A minibinder against a pentapeptide repeat-containing protein

The binder covers an exposed strand of a pentapeptide repeat-containing protein, the loops around it and one face of a nearby helix. It has 73 residues, and meets this surface with its second strand, its second helix and several loops. All structures and outcomes here come from computation rather than measurement.

Target sequence: MSYADLSNANLSNADLWNANLKNINLSYANLSHAELGGAILSHADLNNTNLSNAELSWVSCWQDVRGLTIVTVQVDTRRSNNQISYVKEFDIWTTGCFQGTLEELRTSIEKTHKHNEKIRNRYYRVIDFILNEVAE

Starting binder: MTRDELEARLLAELGPRPLGDGQFEASFVLSDDDDDFAIVYRGPAKSLDELIEEALRIFEAFVRWDERERRRR

Each design edits the template, meaning the best binder so far, and is compared with it.

Design 1. In the isoleucine 39 to leucine variant, the predicted bond with the target is about as strong as in the template. From the binder's second strand, Ile39 packs against target Val71, Val73 and Phe129. Leucine keeps the last two, apparently enough for this hydrophobic patch. The template keeps isoleucine.

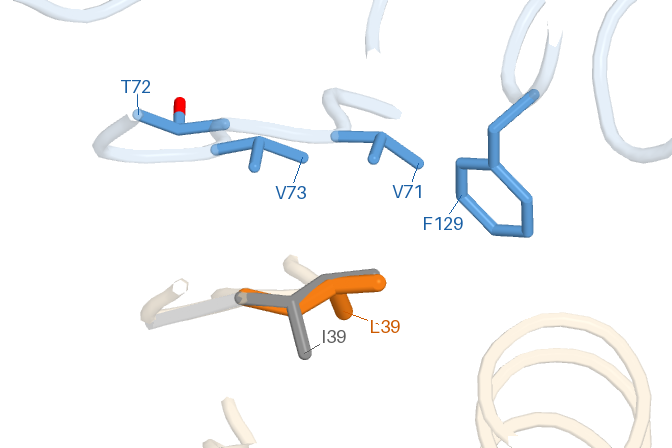
Isoleucine 39 to leucine near target Val71, Val73 and Phe129, with the old side chain gray, the new one orange and target residues blue. Each close-up shows one of several predicted models, with close polar atoms joined by dashes; the text counts only contacts that most of the models share.

Design 2. The variant with aspartate 21 to asparagine and tyrosine 41 to serine is predicted to be a severely compromised binder. In the template, loop residue Asp21 forms a salt bridge with target Arg66, and strand residue Tyr41 lies against target Thr69 and Val71. The variant cannot be placed reliably; losing the charge, the ring or both could be responsible.

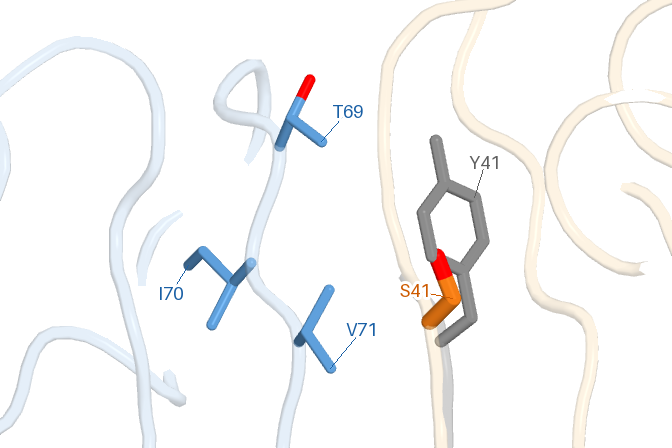
Tyrosine 41 to serine, with target Thr69, Ile70 and Val71.

Design 3. For phenylalanine 37 to asparagine, we'd expect binding to be much stronger than the template's. This strand residue leaves target Arg122, Arg125 and Val126 and settles against Thr77. Binder Asp36 and Ala38 gain backbone hydrogen bonds to target Thr77 and Gln74, although binder Asp32 and Asp34 lose their salt bridges. Removing the ring may let the strands pair more fully. This design becomes the template.

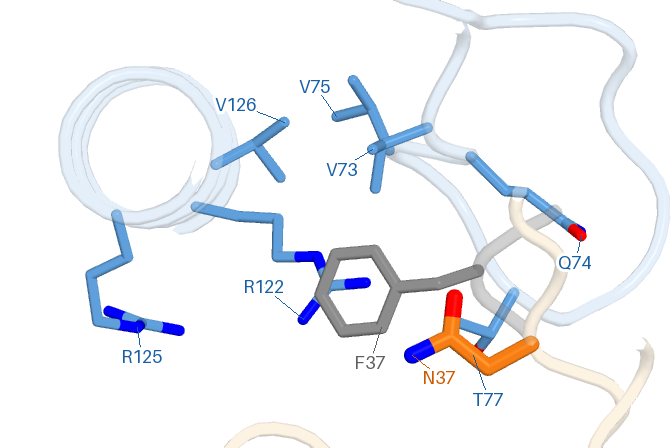
Phenylalanine 37 to asparagine, with target Gln74, Thr77, Arg122, Arg125 and Val126.

Design 4. With alanine 38 to valine and arginine 73 to serine, the predicted strength of binding shrinks. Val38 rests against target Gln74 but keeps only one of alanine's two backbone hydrogen bonds to it. At the binder's tail, Arg73 only grazes target Thr77, and serine makes no lasting contact. Binder Asp35 and Asn37 also come away from Thr77, suggesting a looser strand end. Neither edit is kept.

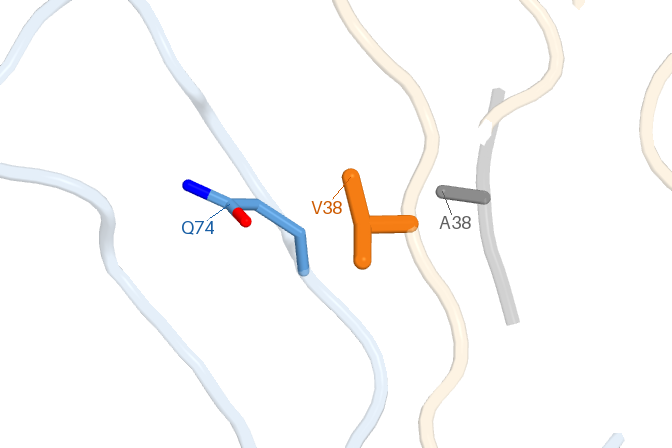
Alanine 38 to valine beside target Gln74.

Design 5. Following phenylalanine 62 to tryptophan and tryptophan 65 to arginine, the complex shows greatly impaired binding in the prediction. In the template both helix residues touch target Phe129, and Trp65 also covers target Arg122, Arg125 and Val126. No dependable arrangement emerges for the variant. A positive charge beside two arginines is a plausible cause, as is crowding at position 62.

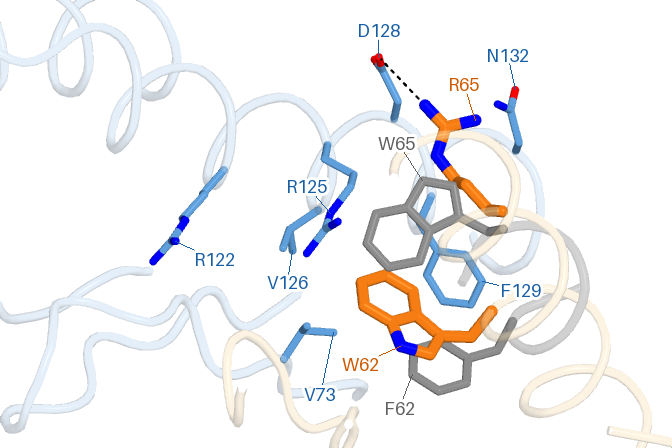
Phenylalanine 62 to tryptophan and tryptophan 65 to arginine, with target Arg122, Arg125, Val126 and Phe129.

Design 6. In the tryptophan 65 to phenylalanine variant, the modelled bond with the target is about as strong as in the template. Phenylalanine reaches the same target residues, Arg122, Arg125, Val126 and Phe129, so a smaller aromatic face seems sufficient here. Tryptophan stays.

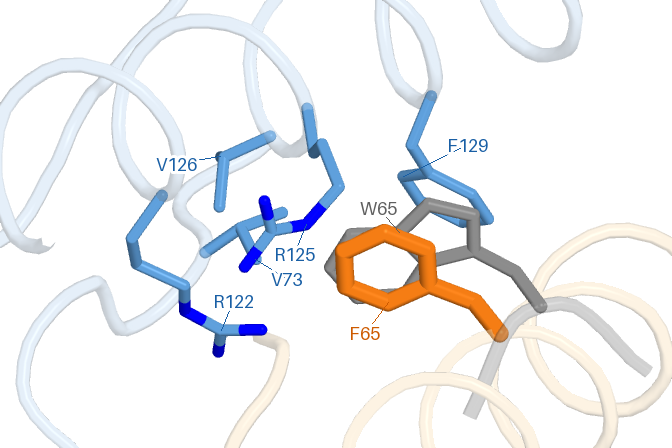
Tryptophan 65 to phenylalanine, with target Arg122, Arg125, Val126 and Phe129.

Design 7. The variant with alanine 38 to valine and glutamate 69 to glutamine behaves in the model as a badly compromised binder. Val38 loses the backbone bonds to target Gln74 and merely brushes that strand. On the binder's helix, Gln69 trades salt bridges with target Arg122 and Arg125 for a hydrogen bond to Arg125. Weaker strand pairing and the missing negative charge may both contribute.

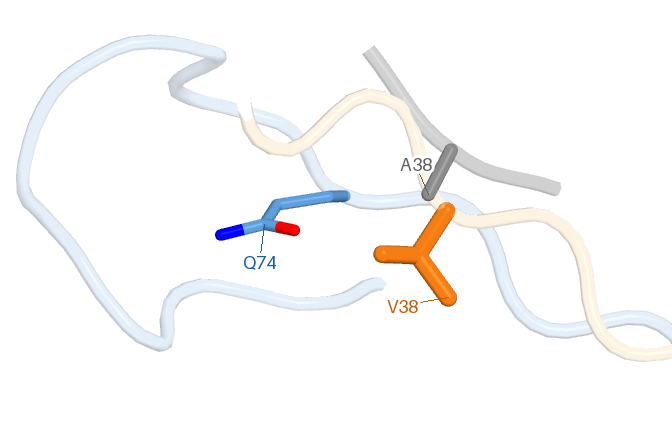
Alanine 38 to valine, shown with target Gln74.

Design 8. For aspartate 34 to phenylalanine, we'd expect binding to be on par with the template's. Loop residue Asp34 hardly reaches target Arg78, and the ring finds no stable partner, which suggests a peripheral position. Elsewhere, binder Asp21 and Glu25 gain hydrogen bonds while Gln23 loses its own. The template is unchanged.

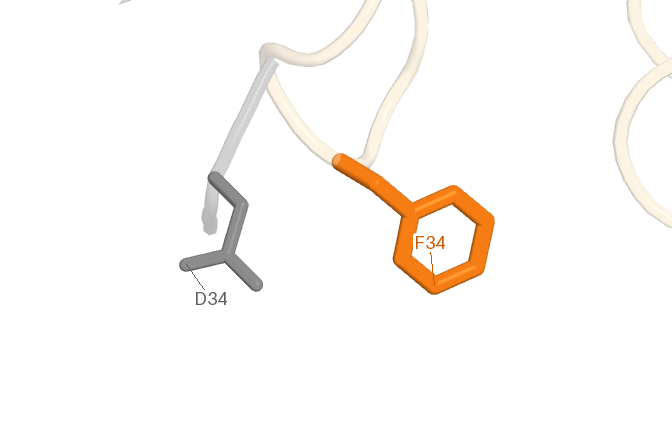
Aspartate 34 to phenylalanine, with the old binder laid onto the new pose and no target residue close enough to draw.

Design 9. With alanine 38 to leucine and proline 44 to glutamine, the computed strength of binding falls. Like valine in design 4, Leu38 leans on target Gln74 and gives up one backbone bond. Farther along the strand, Gln44 keeps proline's contact with target Gly67 and adds a hydrogen bond to target Asn47. Binder Gln23 and Asp35 lose polar contacts, and the cost cannot be assigned to either edit alone.

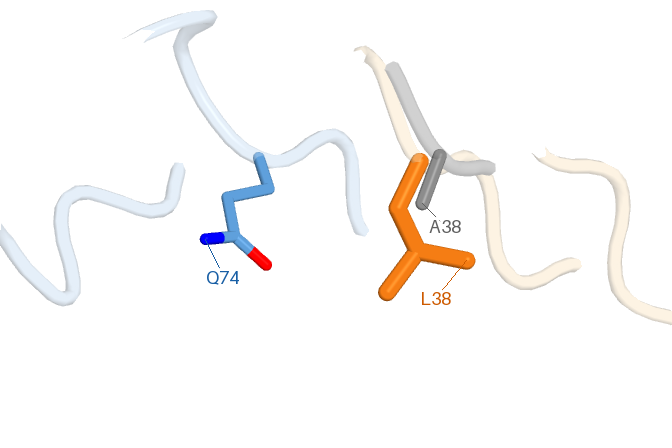
Alanine 38 to leucine beside target Gln74.

Design 10. Following tyrosine 41 to glutamine and glutamate 69 to tyrosine, the complex is predicted to show sharply impaired binding. The edits remove the ring that sits on target Thr69 and Val71, and the charge that pairs with target Arg122 and Arg125. Either loss could matter, but the variant's placement is too uncertain to show new contacts.

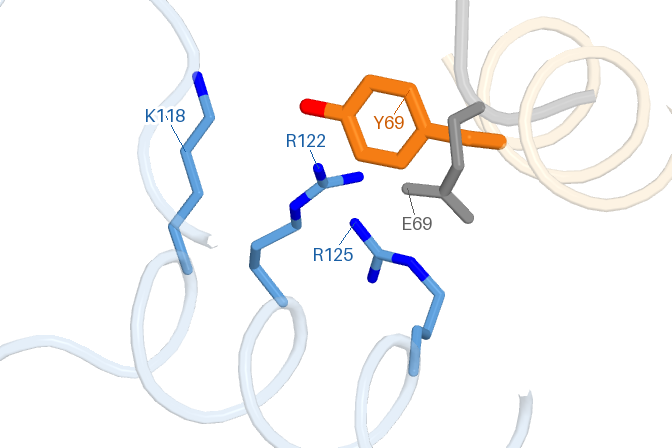
Glutamate 69 to tyrosine near target Lys118, Arg122 and Arg125, with the variant laid onto the earlier design's pose.

Design 11. In the variant with aspartate 36 to tyrosine and alanine 38 to tyrosine, the predicted bond with the target roughly matches the template's. Loop residue Tyr36 retains the backbone bond to target Thr77. Tyr38 keeps both bonds to target Gln74, packs against it and hydrogen-bonds to target Gln83. Position 38 thus appears to accept bulk when the backbone pairing survives. The template stands.

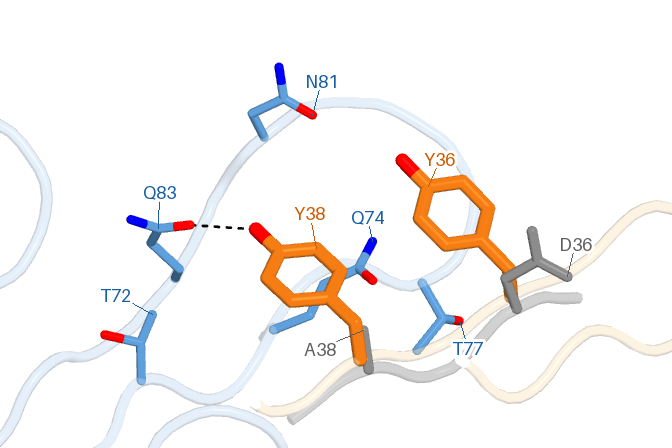
Aspartate 36 and alanine 38 to tyrosine, with target Gln74, Thr77 and Gln83.

Design 12. The variant with arginine 42 to alanine and arginine 72 to asparagine is expected to be a heavily compromised binder. Strand residue Arg42 pairs with target Ile70 through its backbone, as alanine also could. Helix residue Arg72 lies against target Arg125 despite their like charges. The variant has no trustworthy pose, and these contacts do not readily explain so large a drop.

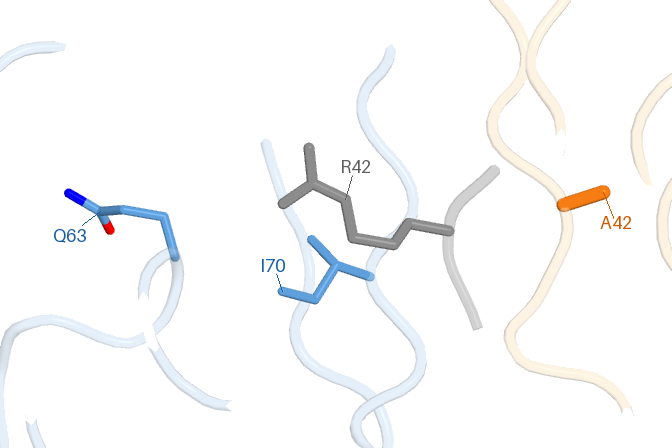
Arginine 42 to alanine near target Gln63 and Ile70, with the variant laid onto the earlier design's pose.

Design 13. For glutamine 23 to leucine with valine 40 to alanine, we'd expect binding to be weaker than the template's. Loop residue Gln23 hydrogen-bonds to the backbone of target Gly67 and Leu68; leucine's side chain cannot, and rests on target Asn47 instead. Ala40 preserves the strand bond to target Thr72. Binder Asp36 and Asn37 let go of target Thr77, which may matter more, since design 8 tolerates losing the Gln23 bonds.

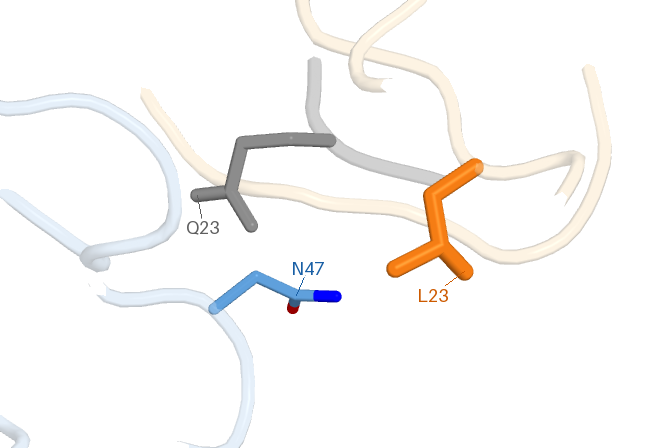
Glutamine 23 to leucine beside target Asn47, with the old binder laid onto the new pose.

Design 14. With glycine 20 to tryptophan and tyrosine 41 to threonine, the predicted strength of binding shrinks greatly. Loop position 20 has no lasting target contact before or after. Thr41 only skims target Ile70 and Val71, whereas tyrosine packs against Thr69 and Val71. Together with designs 2 and 10, this points to the ring's importance, though replacing glycine could also strain the loop.

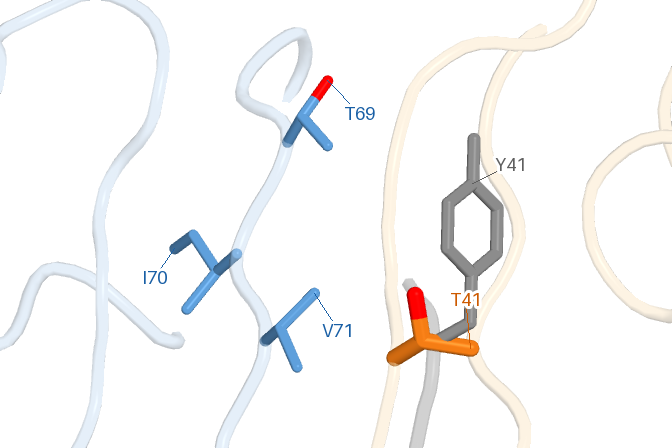
Tyrosine 41 to threonine, with target Thr69, Ile70 and Val71.

Design 15. Following valine 40 to threonine and proline 44 to lysine, the modelled complex shows improved binding. Thr40 keeps the backbone bond to target Thr72. Lys44 still lies on target Gly67 and adds hydrogen bonds to its backbone and to target Asn47, which proline cannot donate. These plausibly help, but Gln44 also reaches Asn47 in design 9, and neither edit is tested alone. Both enter the template.

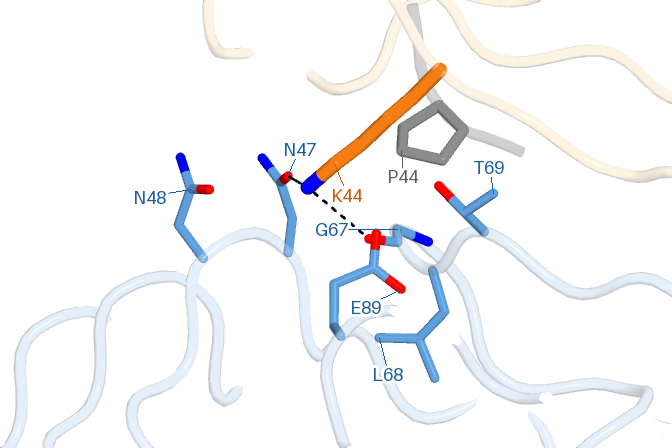
Proline 44 to lysine, with target Asn47, Asn48, Gly67 and Glu89.

Design 16. In the variant with isoleucine 39 to tryptophan and phenylalanine 62 to arginine, the computed bond with the target is far weaker than in the template. Trp39 touches only target Val73, losing Val71 and Phe129, and binder Ala38 loses its backbone bond to target Gln74. Arg62 still meets target Phe129 but brings charge to a hydrophobic patch. Crowding, that charge or both may be the cause.

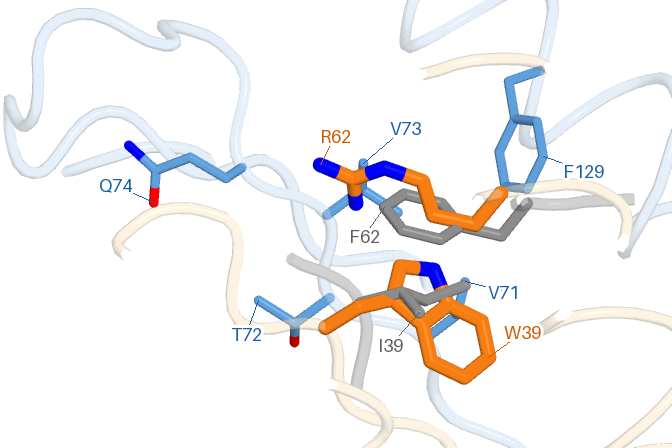
Isoleucine 39 to tryptophan and phenylalanine 62 to arginine, with target Val71, Val73, Gln74 and Phe129.

The best binder is design 15, which carries phenylalanine 37 to asparagine, valine 40 to threonine and proline 44 to lysine. It is predicted to bind far more strongly than the starting design, with a confidently modelled interface.

Final binder: MTRDELEARLLAELGPRPLGDGQFEASFVLSDDDDDNAITYRGKAKSLDELIEEALRIFEAFVRWDERERRRR

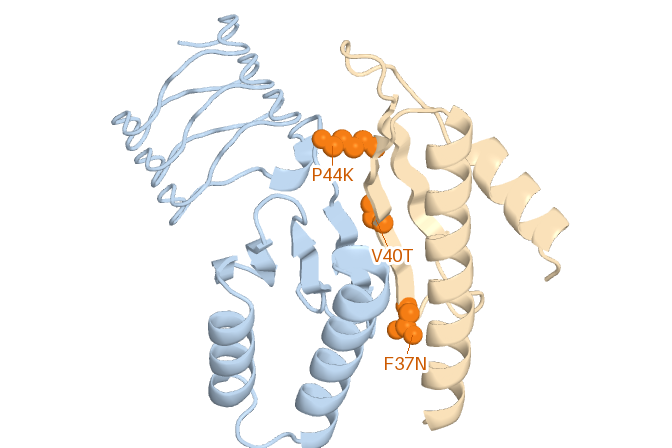
The final complex, with the target pale blue, the binder pale orange and side chains that differ from the start as orange spheres.

The predictions favor a binder whose backbone at positions 36, 38, 40 and 42 pairs with target Thr77, Gln74, Thr72 and Ile70, with asparagine rather than phenylalanine at 37. They favor isoleucine or leucine at 39 for the patch around target Val73 and Phe129, and phenylalanine or tryptophan at 65 against the target helix. Threonine at 40 and lysine at 44 are favored as a pair, with the lysine bonding to the target's loops.

On evidence from paired edits, the predictions also favor keeping the binder's Tyr41, Phe62, Arg42 and Arg72, along with Glu69 opposite target Arg125. The same evidence argues against valine or leucine at 38, tryptophan at 39, smaller polar residues at 41, and arginine at 62 or 65.